# Nanobody design against the protease Prp

The target is the ribosomal processing cysteine protease Prp from Sporolactobacillaceae.

Target sequence: MIQVQVKRTHERELQTVTITGHAEAGPYGYDLICAGVSAVTFGAVNAVEELCGVALDIEQSEDGGYLSCSIPESIQNNSREQVTLLLEGMLSSLRTIEASYSEHIQVNDRQGGGKRA

Starting nanobody, numbered sequentially rather than by an antibody scheme: EVQLVESGGGLVQTGGSLRLSCTASGSISRMYAMGWYRQVPGTQYELVAGIEIGLGIAYEDSVKGRFTISRDNAKNTLYLQMNSLKPEDTGMYYCAGRRFGPYGMSWGQGTQVTVSS

Folding the sequences together gives this model.
């Protein structure tokens, strides 16, 4: 199961998105849930760098089972709003996948956004 | 631009071992997919082993149990440990990766592996 953990500030501003695990929705190379999550995630990280000129703080495991994306603390406020919008868009897309494939992906956003249910 | 440089190729007898290294000029923490490809001249590239966020580690069927891919993010290096080598493993081995941002696939120049009978 893919786990998406969202960390926010006390003011509910997006700070970090962490993605762990594997969907296990098919054999390797045929796991459409993993492919979809990867496309949404990599697309959003690319859009942040291309459209906002901001390099996110990225950590990943050596085996591909962990990715963490954080908004850098040095970011300007107007850039933070734009980056946040793109990352909230990413989370919306991941929740769309979750709605159809809840046994393979879970989005956990305890401090922010609205509840999906 | 990240440059990839392979090393560790050479001539080895059937049943022997080689360890390939791929060193990046920059941080591989922004490489969401990395892998080793091989080509016999006049043929298409084939994926030998790869690491990708979400999908994890994968091997071509013919190398499973014999080859081990690993990455060391602190050293900016991708490895391929090749054991129990066979003549059919002969080819040019390329390191490749795809990083976050508006960049295409990065390729190394290749390292020759020749397995004699």
């Amino acid at each position: 199961m893919i786990q998406v953990q969202v960390k926010r500030t006390h003011e509910r501003e997006l700070q970090t998105v962490t993605i762990t695990g594997h969907a296990e929705a098919g054999p390797y190379g045929y796991d459409l849930i993993c492919a979809g999550v990867s496309a949404v995630t990599f697309g959003a990280v690319n859009a942040v760098e291309e459209l906002c000129g901001v390099a996110l703080d990225i950590e990943q495991s050596e085996d591909g089972g962990y990715l963490s994306c954080s908004i850098p603390e040095s970011i300007q406020n107007n850039s933070r709003e734009q980056v946040t919008l793109l990352l909230e868009g990413m989370l919306s897309s991941l929740r769309t996948i979750e709605a159809s494939y809840s046994e393979h992906i879970q989005v956990n956003d305890r401090q922010g956004g609205g509840k999906r249910a | 631009e990240v440059q990839l440089v392979e090393s560790g190729g050479g001539l080895v007898q059937t049943g022997g071992s080689l360890r390939l290294s791929c060193t990046a000029s920059g941080s591989i923490s922004r490489m969401y997919a990395m892998g080793w490809y091989r080509q016999v001249p006049g043929t298409q590239y084939e994926l030998v082993a790869g690491i990708e966020i979400g999908l994890g580690i994968a091997y071509e069927d013919s190398v499973k149990g014999r080859f081990t891919i690993s990455r060391d993010n602190a050293k900016n290096t991708l490895y391929l440990q090749m054991n129990s080598l066979k003549p059919e493993d002969t080819g040019m081995y390329y390191c490749a990766g795809r990083r976050f941002g508006p960049y295409g696939m990065s390729w190394g120049q290749g390292t020759q592996v020749t397995v004699s009978s």

All structures and binding effects described here are computed, with none measured.

## Candidate 1: Positions 28 and 30

Isoleucine 28 to leucine and arginine 30 to lysine, both in the binder's CDR1, are predicted to bind worse than the starting design. The edits preserve hydrophobicity and positive charge, respectively. Neither design settles into a reliable pose, so contacts cannot explain the decline. The start remains the incumbent.

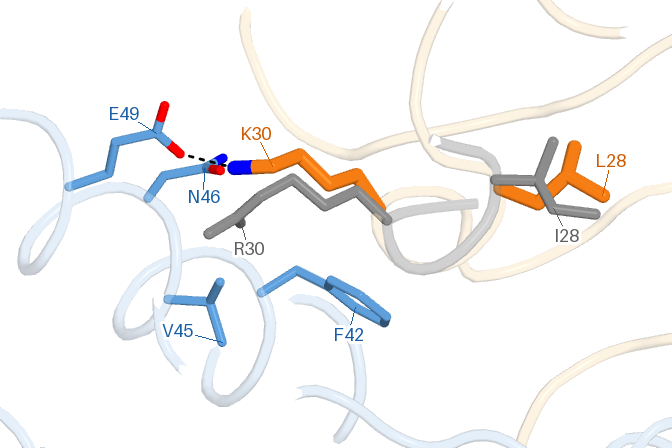
Isoleucine 28 to leucine and arginine 30 to lysine near target Phe42, Val45, Asn46 and Glu49, with the old binder overlaid on the new pose (old side chains gray, new orange, target blue). Throughout, dashed lines are the polar contacts of just the one model drawn; only those that persist from model to model count as bonds in the text.

## Candidate 2: Position 53

With isoleucine 53 to leucine in CDR2, predicted binding is about the same. The edit only moves a branch in a hydrophobic side chain, and the pose remains uncertain. The incumbent stays.

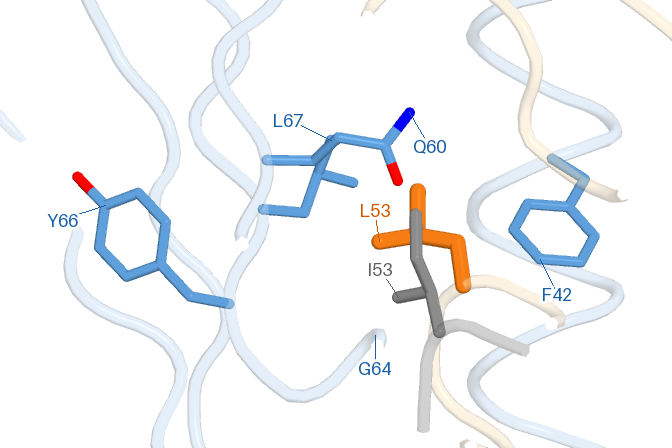
Isoleucine 53 to leucine, with target Phe42, Gln60, Tyr66 and Leu67.

## Candidate 3: Position 29

The binder bearing serine 29 to glutamine in CDR1 is predicted to engage the target more tightly than the incumbent. A credible pose emerges, in which Gln29 hydrogen bonds to target Gln60 through its own backbone and also bonds to that residue's backbone. The longer side chain plausibly helps anchor CDR1 against this strand. This candidate becomes the incumbent.

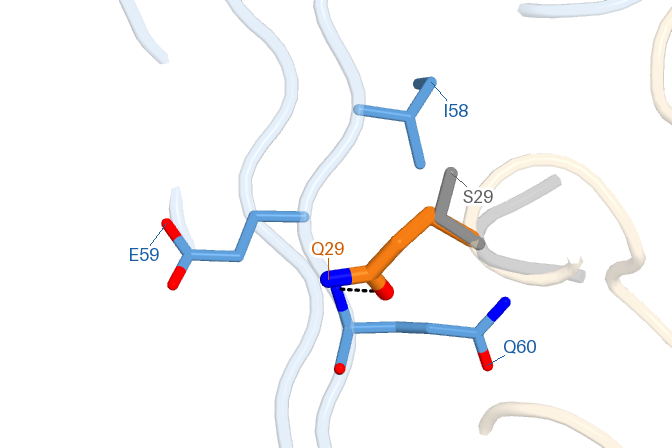
Serine 29 to glutamine, with target Ile58, Glu59 and Gln60.

## Candidate 4: Positions 32 and 57

Tyrosine 32 to tryptophan in CDR1, with isoleucine 57 to leucine in CDR2, has essentially no predicted effect. Trp32 rests against target Phe42 as the tyrosine does. Ile57 only grazes target Tyr28 and Asp63, and Leu57 finds no lasting partner. Binder Ile51 also leaves target Asp63. The larger ring gains no new partner, and neither edit is kept.

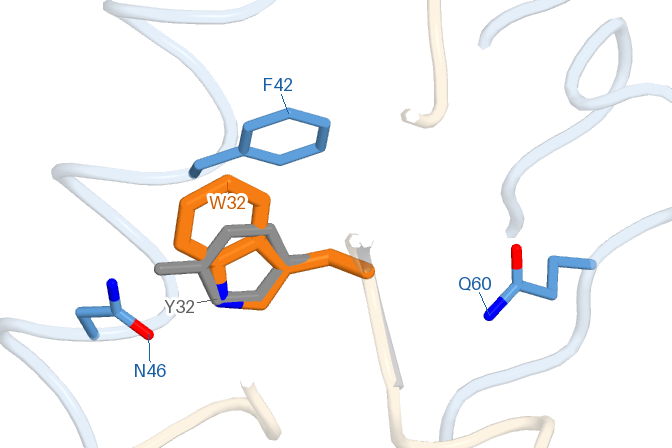
Tyrosine 32 to tryptophan, with target Phe42, Asn46 and Gln60.

## Candidate 5: Position 56

Relative to the incumbent, glycine 56 to phenylalanine in CDR2 is predicted to bind better. The glycine merely brushes target Tyr28 and Asp63, whereas the ring lies against target Cys34 and Ala35, probably burying nonpolar surface that glycine cannot cover.

The surrounding loop shifts too. Binder Ile53 trades target Gln60 for Thr41, and the backbone of binder Gly54 gains hydrogen bonds to target Gln60 and Gly65. Binder Ile51 and Glu52 lose their packing against target Asp63 and Phe42, respectively. The edit is carried forward.

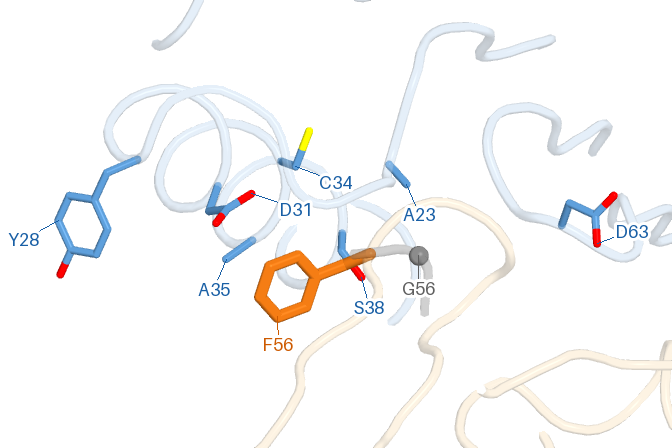
Glycine 56 to phenylalanine, with target Tyr28, Cys34, Ala35, Ser38 and Asp63.

## Candidate 6: Positions 53 and 58

Under isoleucine 53 to leucine and alanine 58 to lysine, both in CDR2, predicted binding is greatly improved. Leu53 touches the same target residues as the isoleucine: Ser38, Thr41 and Phe42 on the helix, and Leu67 on a strand. Position 58 has no persistent contact before or after.

The gains appear nearby, where binder Glu52 hydrogen bonds to target Ser38, binder Leu55 reaches target Thr20, and binder Phe56 reaches target Val37. The loop may be seating better, but neither edit can take the credit: Leu53 alone was neutral in the starting design, and Lys58 is untested alone. Both enter the incumbent.

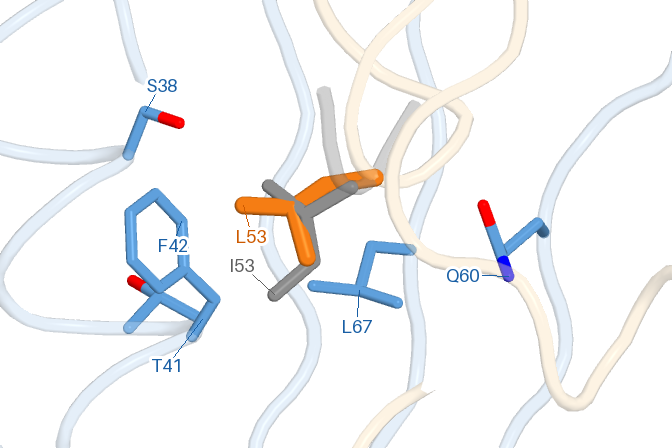
Isoleucine 53 to leucine, with target Ser38, Thr41, Phe42, Gln60 and Leu67.

## Candidate 7: Positions 31 and 32

With methionine 31 to phenylalanine and tyrosine 32 to phenylalanine in CDR1, the binder is expected to hold the target less tightly. Position 31 keeps its backbone hydrogen bond to target Gln60, and position 32 stays against target Phe42. Binder Leu55 loses target Thr20, but the contacts do not show which edit is responsible. Both are dropped.

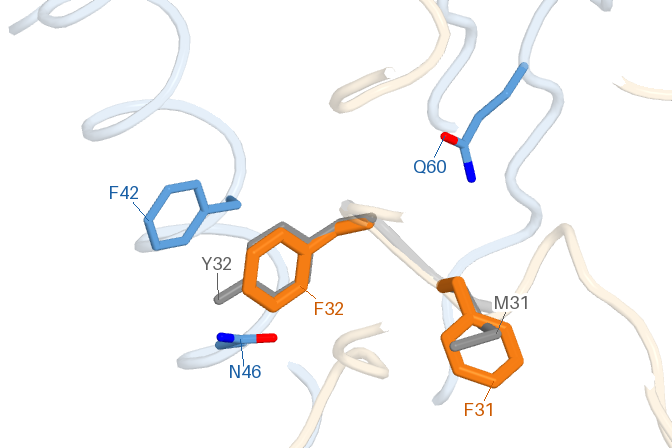
Methionine 31 and tyrosine 32 to phenylalanine, with target Phe42, Asn46 and Gln60.

## Candidate 8: Position 54

Glycine 54 to proline in CDR2 is strongly unfavorable in the prediction. The glycine backbone hydrogen bonds to target Gln60, Ser61, Gly65 and Tyr66. Proline keeps only the Gly65 bond and instead presses against target Ile19, Ser38, Phe42 and Leu67.

Binder Glu52 loses its bond to target Ser38, and binder Leu53 leaves target Ser38 and Thr41. New contacts, from binder Leu55 to target Ala23 and binder Asn73 to target Glu62, evidently do not compensate. Proline restricts the backbone and lacks an amide hydrogen, which probably disrupts the loop's fit. The incumbent stands.

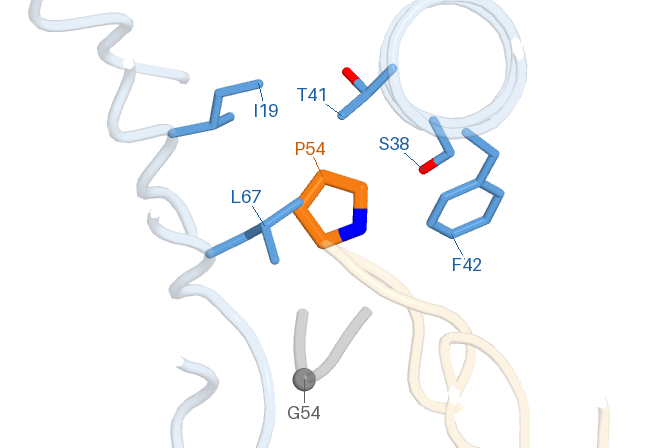
Glycine 54 to proline, with target Ile19, Ser38, Phe42 and Leu67 and the old binder overlaid on the new pose.

## Candidate 9: Position 52

Compared with the incumbent, glutamate 52 to aspartate in CDR2 is predicted to bind far worse. The hydrogen bond to target Ser38 fades to a glancing touch. Binder Gly54 also loses its bonds to target Ser61 and Tyr66, and binder Leu55 loses target Thr20. Aspartate has the same charge but is a methylene shorter, so reach seems to matter. Glu52 stays.

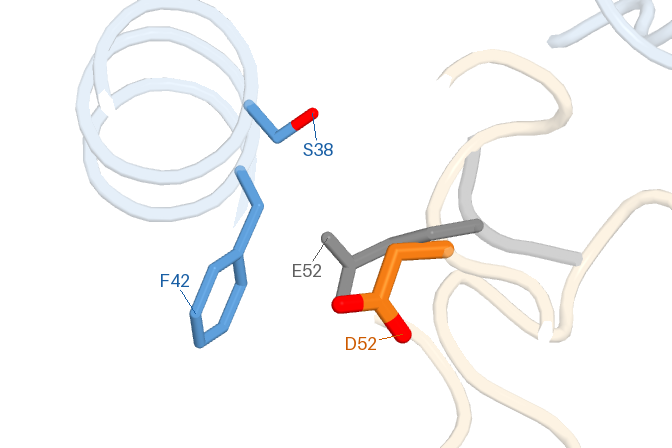
Glutamate 52 to aspartate, with target Ser38 and Phe42.

## Candidate 10: Position 54

Under glycine 54 to threonine, predicted binding is severely impaired. Packing against target Gly64 replaces the glycine's backbone hydrogen bonds. Binder Glu52 loses its bond to target Ser38, while binder Leu55 loses target Thr20 and its bond to Gly65. Binder Tyr32, Phe56 and Asn73 pick up packing elsewhere, but the branched side chain appears to crowd the loop out of position. The edit is discarded.

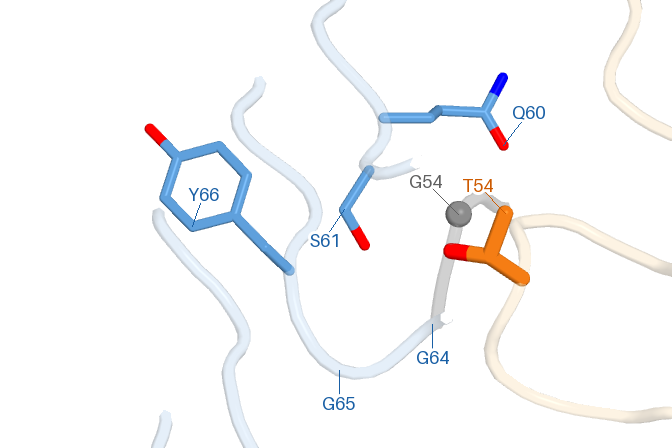
Glycine 54 to threonine, with target Gln60, Ser61, Gly64, Gly65 and Tyr66.

## Candidate 11: Positions 32 and 56

The binder bearing tyrosine 32 to leucine and phenylalanine 56 to leucine is predicted to engage the target far less tightly. Leu32 keeps target Phe42 and adds Asn46. Phe56 spans target Ile2, Cys34, Val37 and Ser38, whereas Leu56 reaches only Ser38.

Binder Leu53 and Leu55 also lose packing, although binder Phe100 gains target Glu49. An underfilled hydrophobic patch at position 56 is a plausible cause, but the paired edits cannot be separated. Neither is kept.

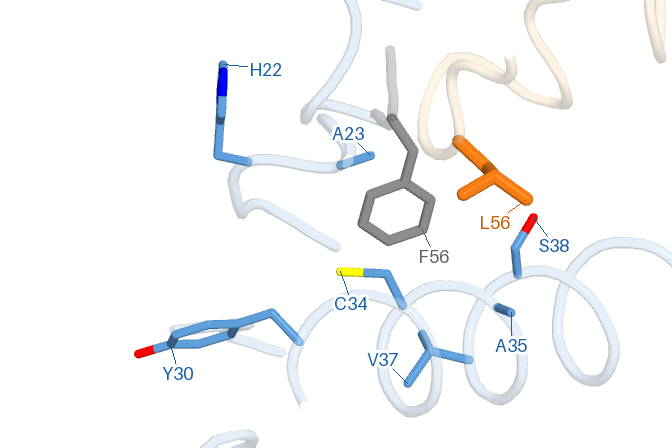
Phenylalanine 56 to leucine, with target Cys34, Ala35, Val37 and Ser38.

## Candidate 12: Position 57

Isoleucine 57 to phenylalanine is computed to be highly unfavorable. In the incumbent, Ile57 lies against target Ala23, and their backbones hydrogen bond. Phe57 instead sits on target Asp63 and Gly64, in another loop. Binder Leu55 loses its bond to target Gly65, and packing on target Glu62 passes from framework Arg71 to Asn73. The ring may be too bulky to preserve the pairing with Ala23. Ile57 stays.

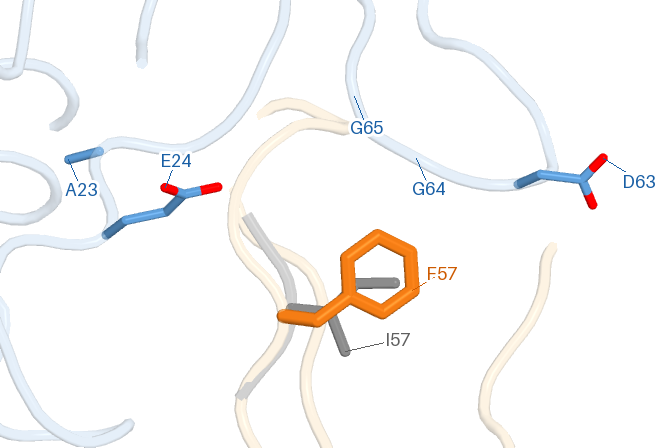
Isoleucine 57 to phenylalanine, with target Ala23, Asp63, Gly64 and Gly65.

## Candidate 13: Position 100

Against the incumbent, phenylalanine 100 to lysine in CDR3 is expected to bind much worse. The ring covers target Phe42, Val45 and Ile58, and the lysine abandons them for a salt bridge with target Glu49. Binder Tyr32 picks up target Val45 and Ile58, while binder Gln29 loses target Glu59. A charge pair, which competes with water, seems a poor exchange for burying this hydrophobic patch. The incumbent is unchanged.

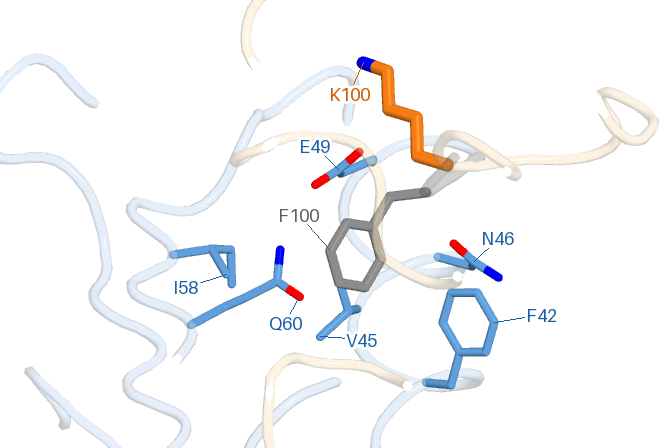
Phenylalanine 100 to lysine, with target Phe42, Val45, Glu49 and Ile58.

## Candidate 14: Position 29

With glutamine 29 to serine, which restores the starting residue, predicted binding falls sharply. Gln29 lies along target Glu59 and hydrogen bonds with Gln60, while serine only skims target Ile58 and Gln60. Together with candidate 3, this suggests that the position needs a polar side chain long enough to engage the strand. Gln29 is retained.

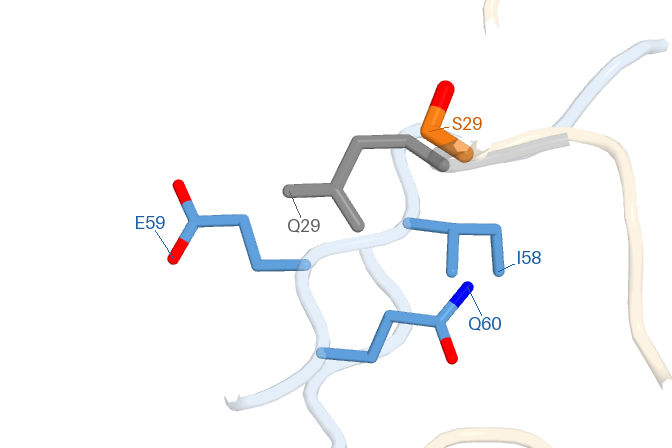
Glutamine 29 to serine, with target Ile58, Glu59 and Gln60.

## Candidate 15: Position 31

The binder carrying methionine 31 to histidine is predicted to grip the target far less tightly. Both residues make the same backbone hydrogen bond to target Gln60, so the contacts leave the loss unexplained. Methionine might support the shape of CDR1 better than a ring does, which would also fit candidate 7. Met31 stays.

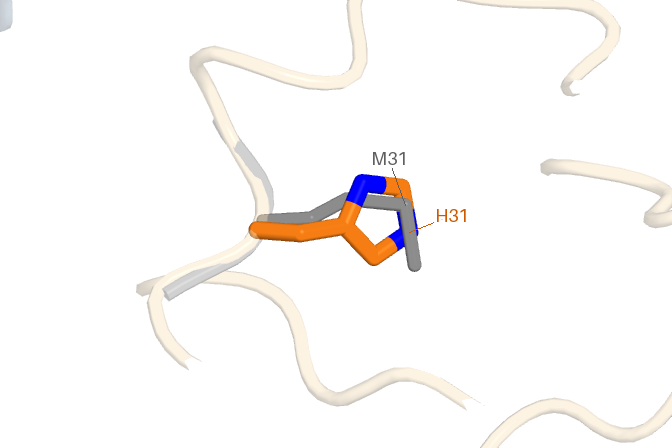
Methionine 31 to histidine, with no target residue near enough to draw.

## Candidate 16: Position 54

Glycine 54 to alanine has a large unfavorable effect on predicted binding. Ala54 keeps the bonds to target Gln60 and Gly65 and packs against Gln60, but loses Ser61 and Tyr66. Binder Leu55 detaches from target Thr20 and Gly65, despite new packing by binder Phe56 and Asn73. Since even a methyl group is costly, as are proline and threonine, the site probably needs glycine's small size or backbone freedom. The edit is dropped.

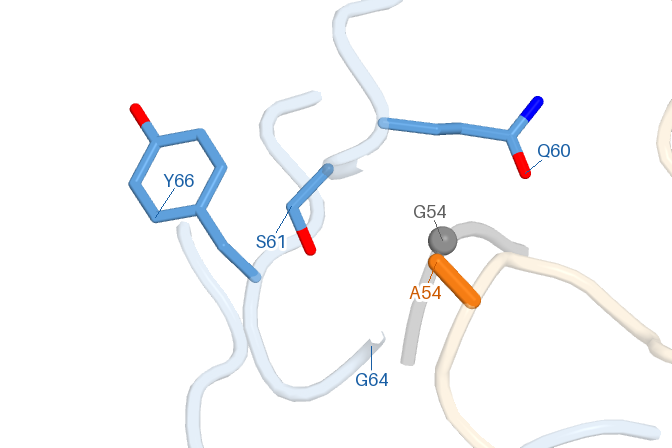
Glycine 54 to alanine, with target Gln60, Ser61, Gly64 and Tyr66.

## Candidate 17: Positions 56 and 101

Relative to the incumbent, phenylalanine 56 to tryptophan with glycine 101 to valine in CDR3 is predicted to bind worse. Trp56 retains target Ile2, Cys34 and Val37, and exchanges packing on Ser38 for a hydrogen bond. Val101 loses the glycine's backbone bond to target Asn46 and instead lies against Asn46, Glu49 and Glu50. Binder Tyr103 also reaches target Asn46. The lost bond or the added bulk could be responsible, but neither edit is isolated. Both are discarded.

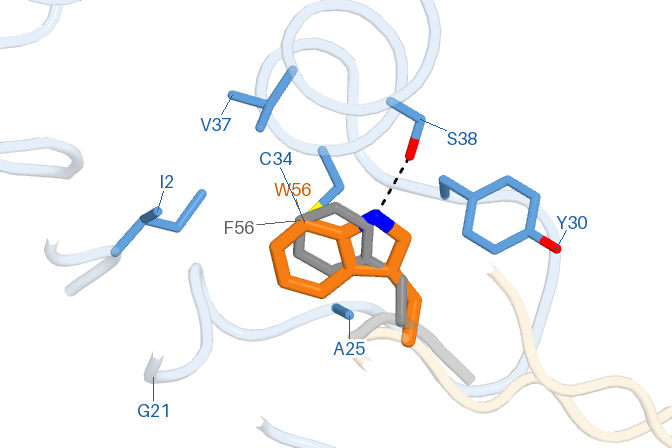
Phenylalanine 56 to tryptophan, with target Ile2, Cys34, Val37 and Ser38.

## The final design

The best design is candidate 6, carrying serine 29 to glutamine, isoleucine 53 to leucine, glycine 56 to phenylalanine and alanine 58 to lysine. It is predicted to bind far better than the start, with moderate confidence in the modelled interface.

Final sequence: EVQLVESGGGLVQTGGSLRLSCTASGSIQRMYAMGWYRQVPGTQYELVAGIELGLFIKYEDSVKGRFTISRDNAKNTLYLQMNSLKPEDTGMYYCAGRRFGPYGMSWGQGTQVTVSS

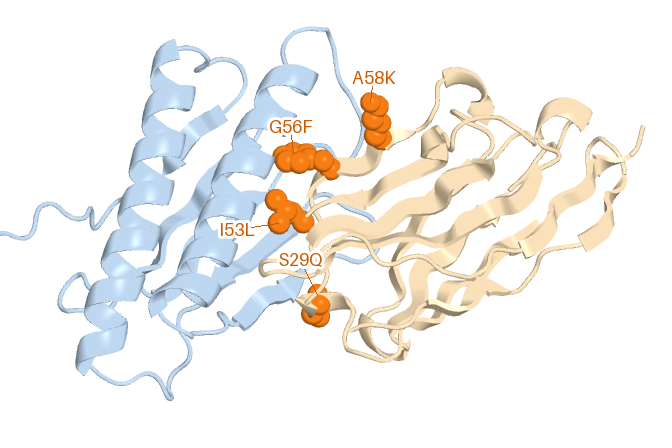
The final complex, with the target pale blue, the binder pale orange and side chains that differ from the start as orange spheres.

## What the target wants

The predictions favor hydrophobic cover along the target's helix and its neighboring strands. Binder Phe56 covers target Ile2, Cys34 and Val37, and binder Phe100 covers target Phe42, Val45 and Ile58. Between them, binder Leu53 and Tyr32 meet target Phe42, while binder Leu55 lies against target Ile19, Thr20, Tyr66 and Leu67.

They also favor polar side chains with enough reach: Gln29 for the backbone of target Gln60, and Glu52 for target Ser38. Glycine is preferred at binder position 54, whose backbone bonds to target Gln60, Ser61, Gly65 and Tyr66, and isoleucine suits position 57 beside target Ala23. Binder Arg30 pairs with target Glu49, binder Gly101 bonds to target Asn46, and framework Arg71 and Asn73 hold target Gln60 and Glu62, though none of these binder residues is tested alone.

The predictions disfavor a side chain at binder position 54, shorter residues at 29 or 52, histidine at 31, phenylalanine at 57, and trading the ring at 100 for a salt bridge.